Minibinder variants against a DUF3558 domain-containing protein

The target is a DUF3558 domain-containing protein.

Target sequence: MRRASALLALASLLAGCSVGVPDPAAPKPANSAAGPAAPTVTPGHDAEAVAARDLPFAAGDSLAAGVPVRLSDGLRGAPGWTPGSQDVAGASEYRKADGCQATARVRVNQWPLVVPGDDKVSTEALFRYLDPSILPSYLTPETLRWGGEPDKPGPRVEVLVLDGADKAGTRASASYARLFANAGSSVYISVSCPDRAALAAARADVAARLAVLPPSS

Starting binder: GLKAKVAALWDKVAELRKGMSDREIKEYRKEQKGKVSSPEEKEFLEDLFFFVAGIGKPTEEQIEIVLRTPRNELDRALLEVVLQKVRELNQ

Predicted starting complex, target first:
């Protein structure tokens, strides 16, 4: 009932040629921890151990099936950064005083892009889905923080990076992604800056402060 | 109800996709996302197109797990339709 605007927008989509639709029936979002009292219902998953170690591409199968990763708000409070919209459809936006912009996004329901057992190839599929002209050879492995505290040592997660660099007179950019095949979720971080020096500084900020957060169960 | 509307939209997208390349479906999806204003609806459309294209990849178990904690009503309805479609493929 309080969600009538969402139902009206859905009806618009169906129509292109709208017809009157039945009333909304939707209750509020479910917020229960419907999973087990126990991560222990999922044999082989150890959330504490997974959070304590690096997550290279080869270790992707250590994540529990269907439990999504998250992203930290680590650029909030970083010198020169101002947050924009936060956690809107899984995305948070940030602006930096030097003109850089960053968007950090988590998506769930990424199963159609998954290559089972292969987070790296799954991530390559994600980049190709976003832009079919992106070849795997354009992507460079790097790491982001895997949990932990900003600016402190800790585990790292491997990601692939597309450098959108180096056209004179245009903005410099970098896009980071990892598709977590077992979790069925992905992270995507886009940084766009006025020039390459600004980009290098912004990427250092991302590496030090923005974390992929391990699943808690 | 909402599941039925989502199922109808699924069938429409699946039929349209039969005549489209990957680039054409990406452009069509972008156009449809531009017709809605709410972030939830844009996310729903993204997921709908993903699941239609890759319906053979998720397992029943994976969908059942994520249905325990849906993000919102549209997400629940979509995942219920996905589960139905996966079960139909497995017959």
């Amino acid at each position: 009932m309080r969600r009538a605007s969402a139902l009206l927008a859905l009806a618009s989509l169906l129509a292109g040629c709208s017809v009157g639709v039945p009333d909304p029936a939707a209750p509020k979002p479910a917020n229960s921890a419907a999973g087990p009292a126990a991560p222990t219902v999922t044999p082989g998953h150890d959330a504490e151990a997974v959070a304590a170690r690096d997550l290279p591409f080869a270790a992707g199968d250590s994540l529990a099936a269907g439990v999504p990763v998250r992203l930290s708000d680590g650029l909030r409070g970083a010198p020169g950064w101002t947050p924009g919209s936060q956690d809107v459809a899984g995305a948070s936006e940030y602006r930096k005083a030097d003109g850089c912009q960053a968007t950090a996004r988590v998506r769930v329901n990424q199963w159609p892009l998954v290559v089972p057992g292969d987070d790296k190839v799954s991530t390559e599929a994600l980049f190709r889905y976003l832009d079919p002209s992106i070849l795997p050879s354009y992507l460079t492995p790097e790491t982001l923080r895997w949990g932990g505290e900003p600016d402190k040592p800790g585990p790292r997660v491997e990601v692939l990076v597309l450098d959108g660099a180096d056209k004179a007179g245009t903005r410099a950019s970098a896009s980071y992604a990892r598709l977590f095949a077992n979790a069925g979720s992905s992270v995507y971080i886009s940084v766009s800056c006025p020039d390459r020096a600004a980009l290098a500084a912004a990427r250092a900020d991302v590496a030090a402060r923005l974390a992929v957060l391990p699943p808690s169960s | 109800g909402l599941k039925a509307k989502v199922a109808a939209l699924w069938d429409k997208v699946a039929e349209l996709r039969k005549g489209m390349s990957d680039r054409e479906i990406k452009e069509y999806r972008k156009e449809q996302k531009g017709k809605v204003s709410s972030p939830e609806e844009k996310e729903f459309l993204e997921d709908l197109f993903f699941f239609v294209a890759g319906i053979g990849k998720p397992t029943e178990e994976q969908i059942e797990i994520v249905l325990r904690t849906p993000r919102n009503e549209l997400d629940r309805a979509l995942l219920e339709v996905v589960l139905q479609k996966v079960r139909e493929l497995n017959q």

All structures and outcomes here come from computed predictions rather than measurements.

1. The starting binder is the template, the design on which substitutions are made until a better one replaces it. The first variant changes Asp75 to Asn in helix 5. The template has no reliable placement on the target, so the aspartate's partners are unknown. The predicted consequence for complex formation is a loss. This variant cannot be placed either, leaving no structural explanation, and Asp75 stays.

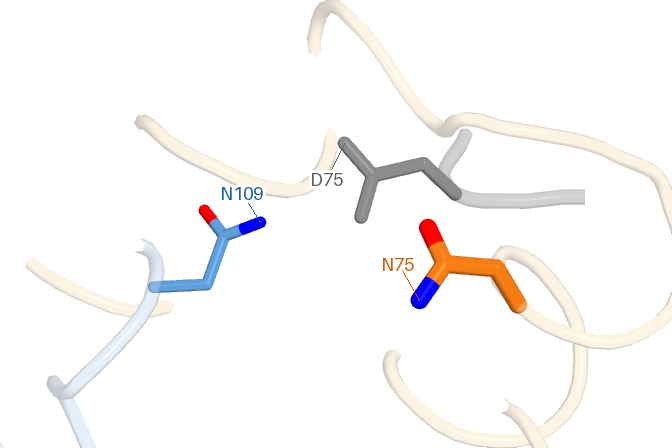
Binder Asp75 to Asn with target Asn109, showing the old side chain in gray, the new one in orange and the target residue in blue. Here and below, any dashes link polar atoms that lie close in one sampled model; a bond that most other predictions lack is treated as absent in the text.

2. This variant combines Glu43 to Leu and Phe50 to Met in helix 3, Gln62 to Leu in helix 4, and Arg76 to Phe in helix 5, none with known contacts. Introducing them lowers the binder's predicted affinity. The binding geometry remains uncertain and no single substitution can be blamed. All four are dropped.

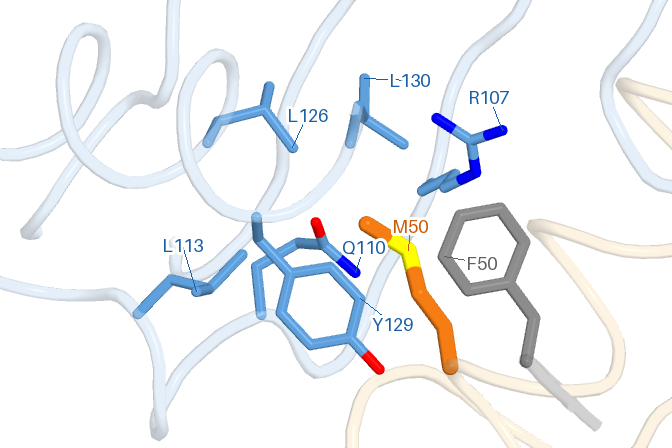
Binder Phe50 to Met with target Gln110, Leu113, Tyr129 and Leu130, the old binder superimposed on the new pose.

3. Phe50 to Leu replaces an aromatic ring in helix 3, its partners still unknown, with a smaller aliphatic group. The modelled hold on the target becomes far tighter. The binder now has a defined pose, with Leu50 nestled against target Gln110, Pro112, Leu113 and Tyr129 and its backbone hydrogen-bonded to that tyrosine. Leucine probably fits this largely nonpolar patch where a rigid ring does not. The variant becomes the template.

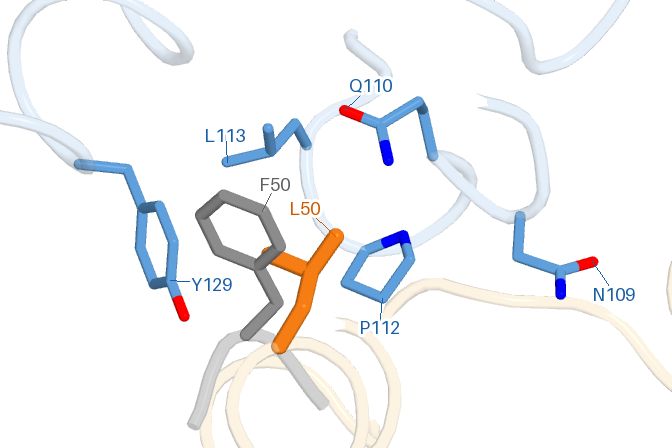
Binder Phe50 to Leu with target Gln110, Pro112, Leu113 and Tyr129.

4. Lys5 to Ile in helix 1 and Lys26 to Leu in helix 2 accompany two loop substitutions, Lys57 to Asn and Pro58 to Val. In the template, Lys5 touches target Pro22, Lys26 forms a salt bridge with target Asp131, Lys57 meets target Pro112, and Pro58 lies against target Trp111 and Pro112. In sum, the prediction is an improvement. The pose shifts, bringing Ile5 to target Leu10 and Leu26 to target Pro132. Asn57 adds a hydrogen bond to the backbone of target Pro112, while Val58 keeps the proline's partners. Elsewhere, binder Leu9 reaches target Leu13, and contacts with target Val21, Pro22 and Pro24 are lost. Better nonpolar matching and the new hydrogen bond may both help, but their effects cannot be separated. All four enter the template.

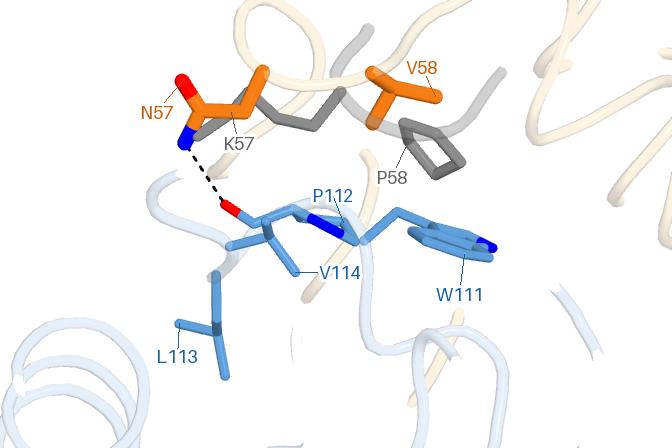
Binder Lys57 to Asn and Pro58 to Val with target Trp111, Pro112, Leu113 and Val114.

5. Arg68 to Val alters a helix 4 residue with no consistent target partner. Once it is made, the binder is expected to grip about as tightly as the template. The pose moves, but valine finds no partner either, which probably explains the tolerance. Arg68 is kept.

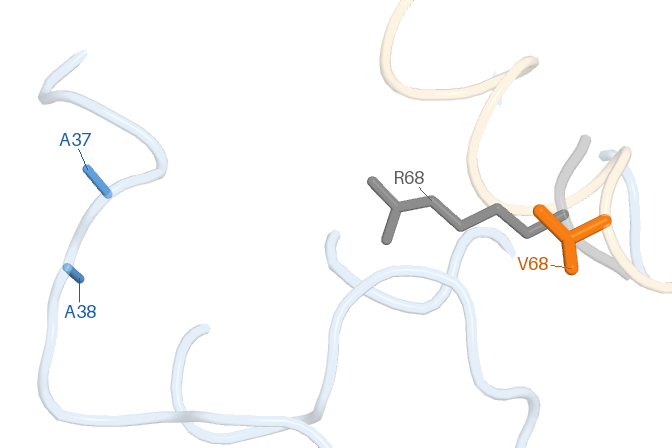
Binder Arg68 to Val with target Ala37 and Ala38.

6. Asp22 to Ala trims a helix 2 side chain that rests against target Pro132. This variant is predicted to bind about as tightly as the template. Ala22 only grazes target Pro24 and Pro132, while a shifted pose gives binder Glu46 a salt bridge to target Arg107. The carboxylate at position 22 seems dispensable, but the template is unchanged.

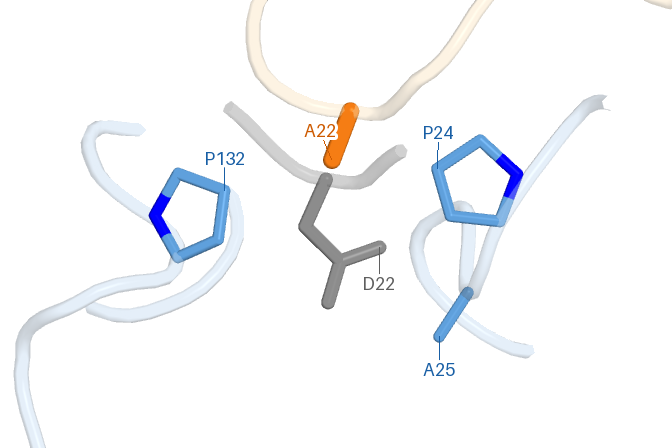
Binder Asp22 to Ala with target Pro24, Ala25 and Pro132.

7. Arg71 to Tyr changes a loop residue that leans on target Val108. For complex formation, the computed result is a large loss. Tyr71 hydrogen-bonds to target Asn109, but the binder sits in a different pose. The flexible, charged arginine may support an arrangement that a stiff ring cannot, and it stays.

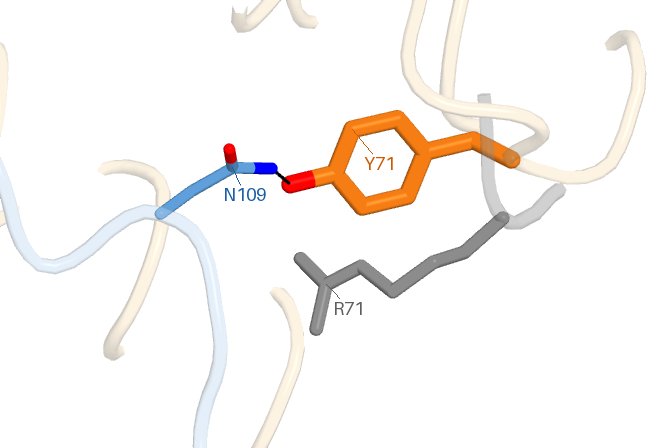
Binder Arg71 to Tyr with target Asn109, the old binder superimposed on the new pose.

8. Glu46 to Asp shortens a helix 3 acid that forms a salt bridge with target Arg105. Introducing it leaves predicted affinity about the same. Asp46 pairs with target Arg107 instead, binder Asp47 loses its bridge to that arginine, and binder Arg29 lets go of target Tyr129. The two arginines may offer alternative partners for an acid here. Glu46 remains.

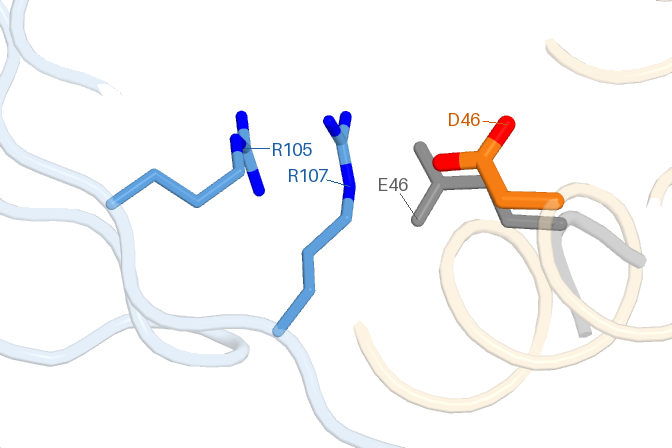
Binder Glu46 to Asp with target Arg105 and Arg107.

9. Leu9 to Ile moves the branch point of a helix 1 side chain touching target Leu10, Leu13 and Leu14. The modelled hold is neither appreciably tighter nor looser. In a shifted pose, Ile9 retains target Leu10 and Leu14, suggesting that this greasy surface tolerates some variation in shape. The template keeps Leu9.

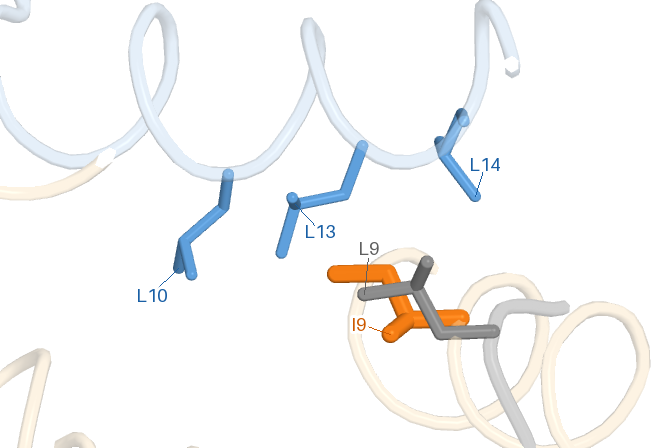
Binder Leu9 to Ile with target Leu10, Leu13 and Leu14.

10. Phe51 to Ile removes a helix 3 ring lying against target Asn109 and Pro112. The prediction amounts to a major setback. Ile51 touches target Trp111 and Pro112 as the pose shifts. Binder Ile63 and Leu79 also reach that tryptophan, and binder Glu46 bridges to target Arg107. These additions apparently cannot replace the broad ring's fit, so Phe51 stays.

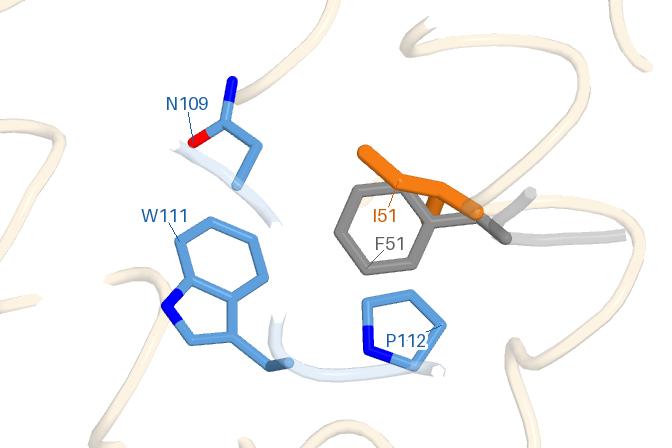
Binder Phe51 to Ile with target Asn109, Trp111 and Pro112.

11. Leu50 to Trp enlarges the residue seated against target Gln110, Pro112, Leu113 and Tyr129. With this change, the binder is expected to grip far more loosely than the template. Trp50 reaches target Arg107 and hydrogen-bonds to the backbone of target Asn109, but loses target Leu113 and the hydrogen bond to target Tyr129. The bridge from binder Glu46 to target Arg105 also breaks. Like phenylalanine, tryptophan seems too bulky to seat well, and Leu50 is retained.

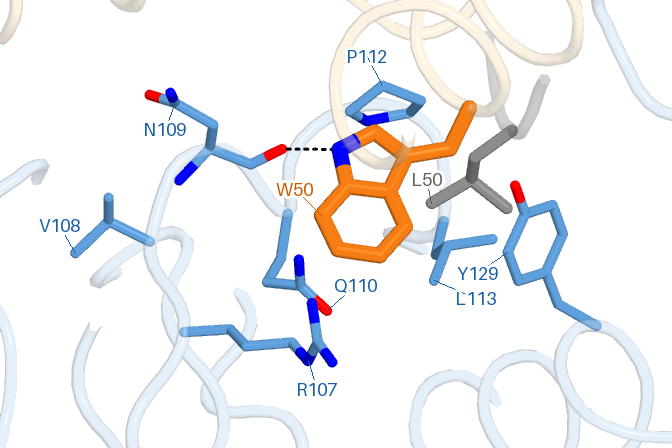
Binder Leu50 to Trp with target Arg107, Asn109, Gln110, Pro112, Leu113 and Tyr129.

12. Leu50 to Val comes with three loop substitutions: Ser37 to Asn, Val58 to Leu and Arg71 to Lys. Leu50 occupies the patch just described, Ser37 has no regular partner, Val58 touches target Trp111 and Pro112, and Arg71 meets target Val108. The variant is predicted to bind far less tightly than the template. Val50 loses target Gln110, the loop positions keep their contact patterns, and binder Glu46 gains target Arg107 as the pose shifts. Valine may be too short, although the other substitutions could contribute. None is kept.

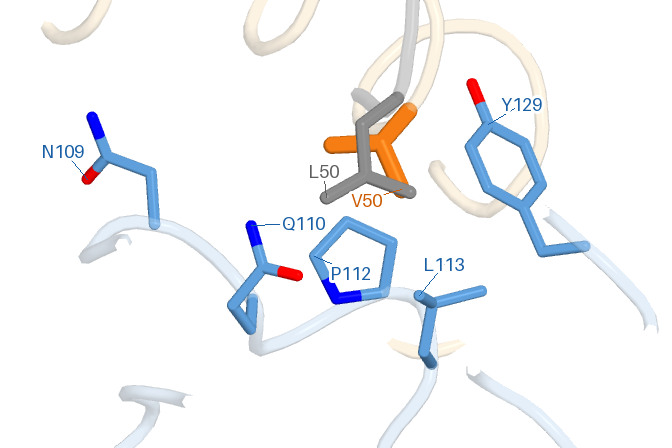
Binder Leu50 to Val with target Gln110, Pro112, Leu113 and Tyr129.

13. Helix 1 receives Leu2 to Gln, Val6 to Trp and Lys12 to His, and helix 4 receives Gln62 to Met. Beforehand, Leu2 touches target Leu7, Val6 has no lasting contact, Lys12 hydrogen-bonds to the backbone of target Leu13, and Gln62 meets target Trp111. Predicted complex formation suffers a large loss. In a different pose, Gln2 and Trp6 lack stable partners, His12 touches target Leu7, and Met62 stays on target Trp111. Disturbing helix 1's attachment to the target leucines is a plausible cause, though not an isolated one. The set is discarded.

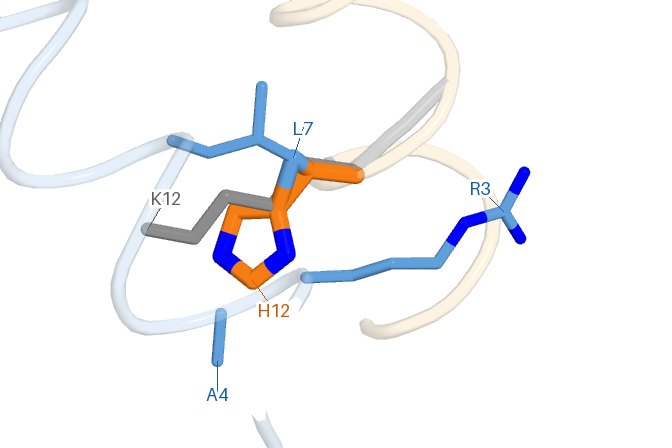
Binder Lys12 to His with target Arg3, Ala4 and Leu7, the old binder superimposed on the new pose.

14. Lys35 to Ser shortens a helix 2 residue lying against target Leu13. Introducing it roughly preserves predicted affinity. Ser35 only brushes that leucine and binder Leu9 loses it, while binder Glu46 gains a bridge to target Arg107 in the shifted pose. These effects may offset each other. Lys35 remains.

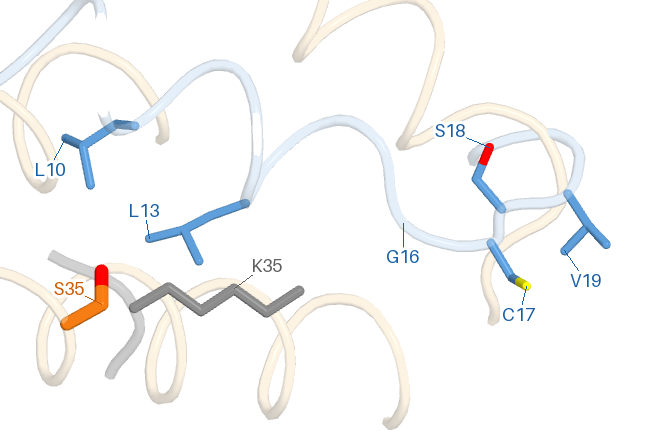
Binder Lys35 to Ser with target Leu10, Leu13, Gly16 and Cys17.

15. Pro39 to Asn replaces a residue near the start of helix 3 that contacts target Val88. The computed hold is far looser. The binder can no longer be placed reliably, so there are no new contacts to interpret. Proline may supply useful packing or local rigidity, and it is retained.

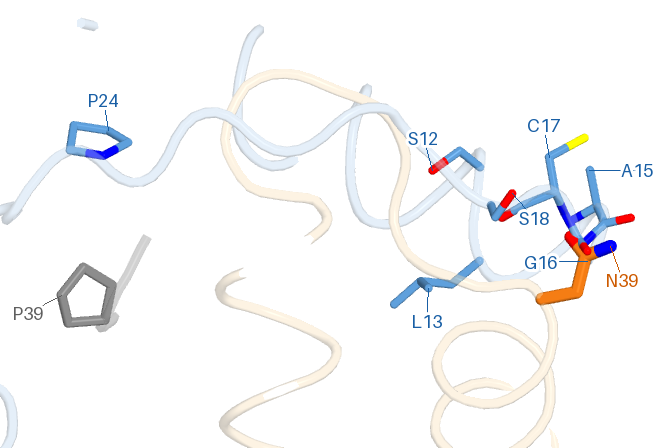
Binder Pro39 to Asn with target Leu13, Gly16, Cys17 and Pro24, the variant superimposed on the template's pose.

16. Val66 to Gln lengthens a helix 4 residue that only skims target Gly66, Asn109 and Trp111. The predicted verdict is an improvement. Gln66 settles against target Trp111, and the shifted pose brings binder Ile65 onto target Gly66, although binder Asn57 loses its packing against target Pro112. Glutamine's extra reach probably lets it engage the indole ring. This variant becomes the template.

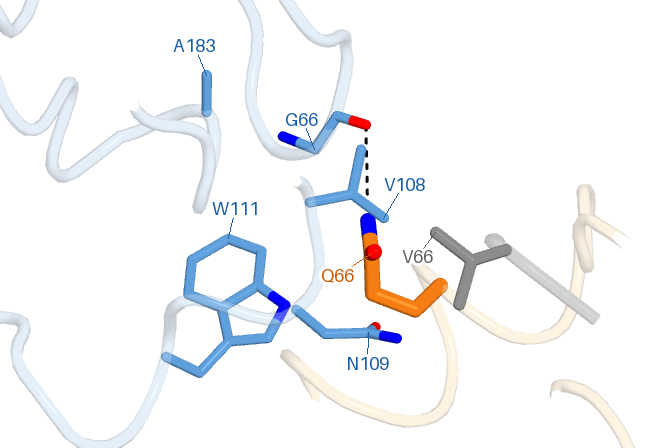
Binder Val66 to Gln with target Gly66, Asn109 and Trp111.

17. Pro39 to Asp and Phe51 to Asn in helix 3 join Arg71 to Ala in a loop and Glu73 to Asp in helix 5. Pro39 contacts target Val88, Phe51 target Asn109 and Pro112, and Arg71 target Val108, while Glu73 grazes target Ala26. Once these are made, the binder is expected to grip more loosely than the template. The first three positions keep only glancing contacts, and Asp73 has no steady one. Binder Glu43 gains bridges to target Arg105 and Arg107, but binder Glu46 and Asp47 lose target Arg105 and Asn109, respectively. The combined losses likely outweigh the new charge pairs, and the template stands.

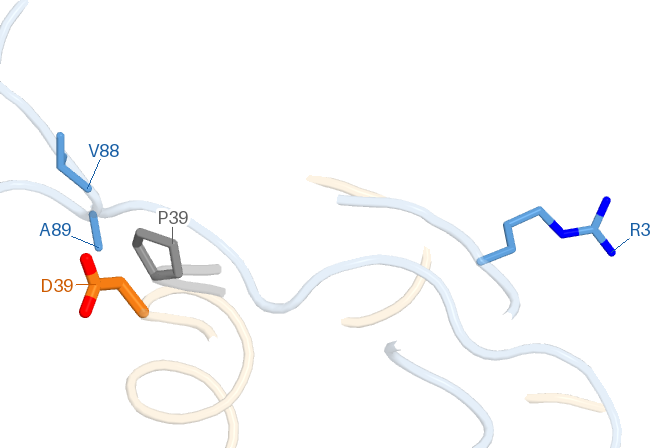
Binder Pro39 to Asp with target Arg3, Val88 and Ala89.

The best design overall is variant 16, which carries Lys5 to Ile, Lys26 to Leu, Phe50 to Leu, Lys57 to Asn, Pro58 to Val and Val66 to Gln. Its interface is confidently modelled, and it is predicted to bind far better than the start.

Final sequence: GLKAIVAALWDKVAELRKGMSDREILEYRKEQKGKVSSPEEKEFLEDLFLFVAGIGNVTEEQIEIQLRTPRNELDRALLEVVLQKVRELNQ

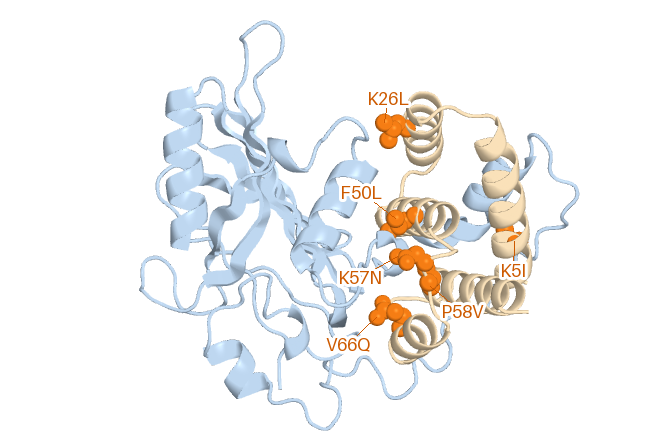
The final complex, with the target in pale blue, the binder in pale orange and side chains that differ from the start as orange spheres.

The predictions favor a binder that fits closely around target Val108 through Leu113 and Tyr129. The clearest preferences are leucine at binder position 50, the phenylalanine ring at 51, proline at 39, arginine at 71, and glutamine at 66 to reach target Trp111. Binder Ile5, Leu26, Asn57 and Val58 are favored as a group. Around this core, nonpolar helix 1 residues cover the target's leucine-rich helix, and acids at binder positions 46 and 47 pair with target Arg105 and Arg107. Binder Asp75, preferred over asparagine in the starting design, hydrogen-bonds to target Asn109.

The models tolerate the substitutions tried at binder positions 9, 22, 35, 46 and 68. They disfavor aromatic bulk at 50, removing the ring at 51, asparagine at 39 and tyrosine at 71. They also suggest that an extra hydrogen bond or salt bridge is a poor trade for disturbed packing at the center of this interface.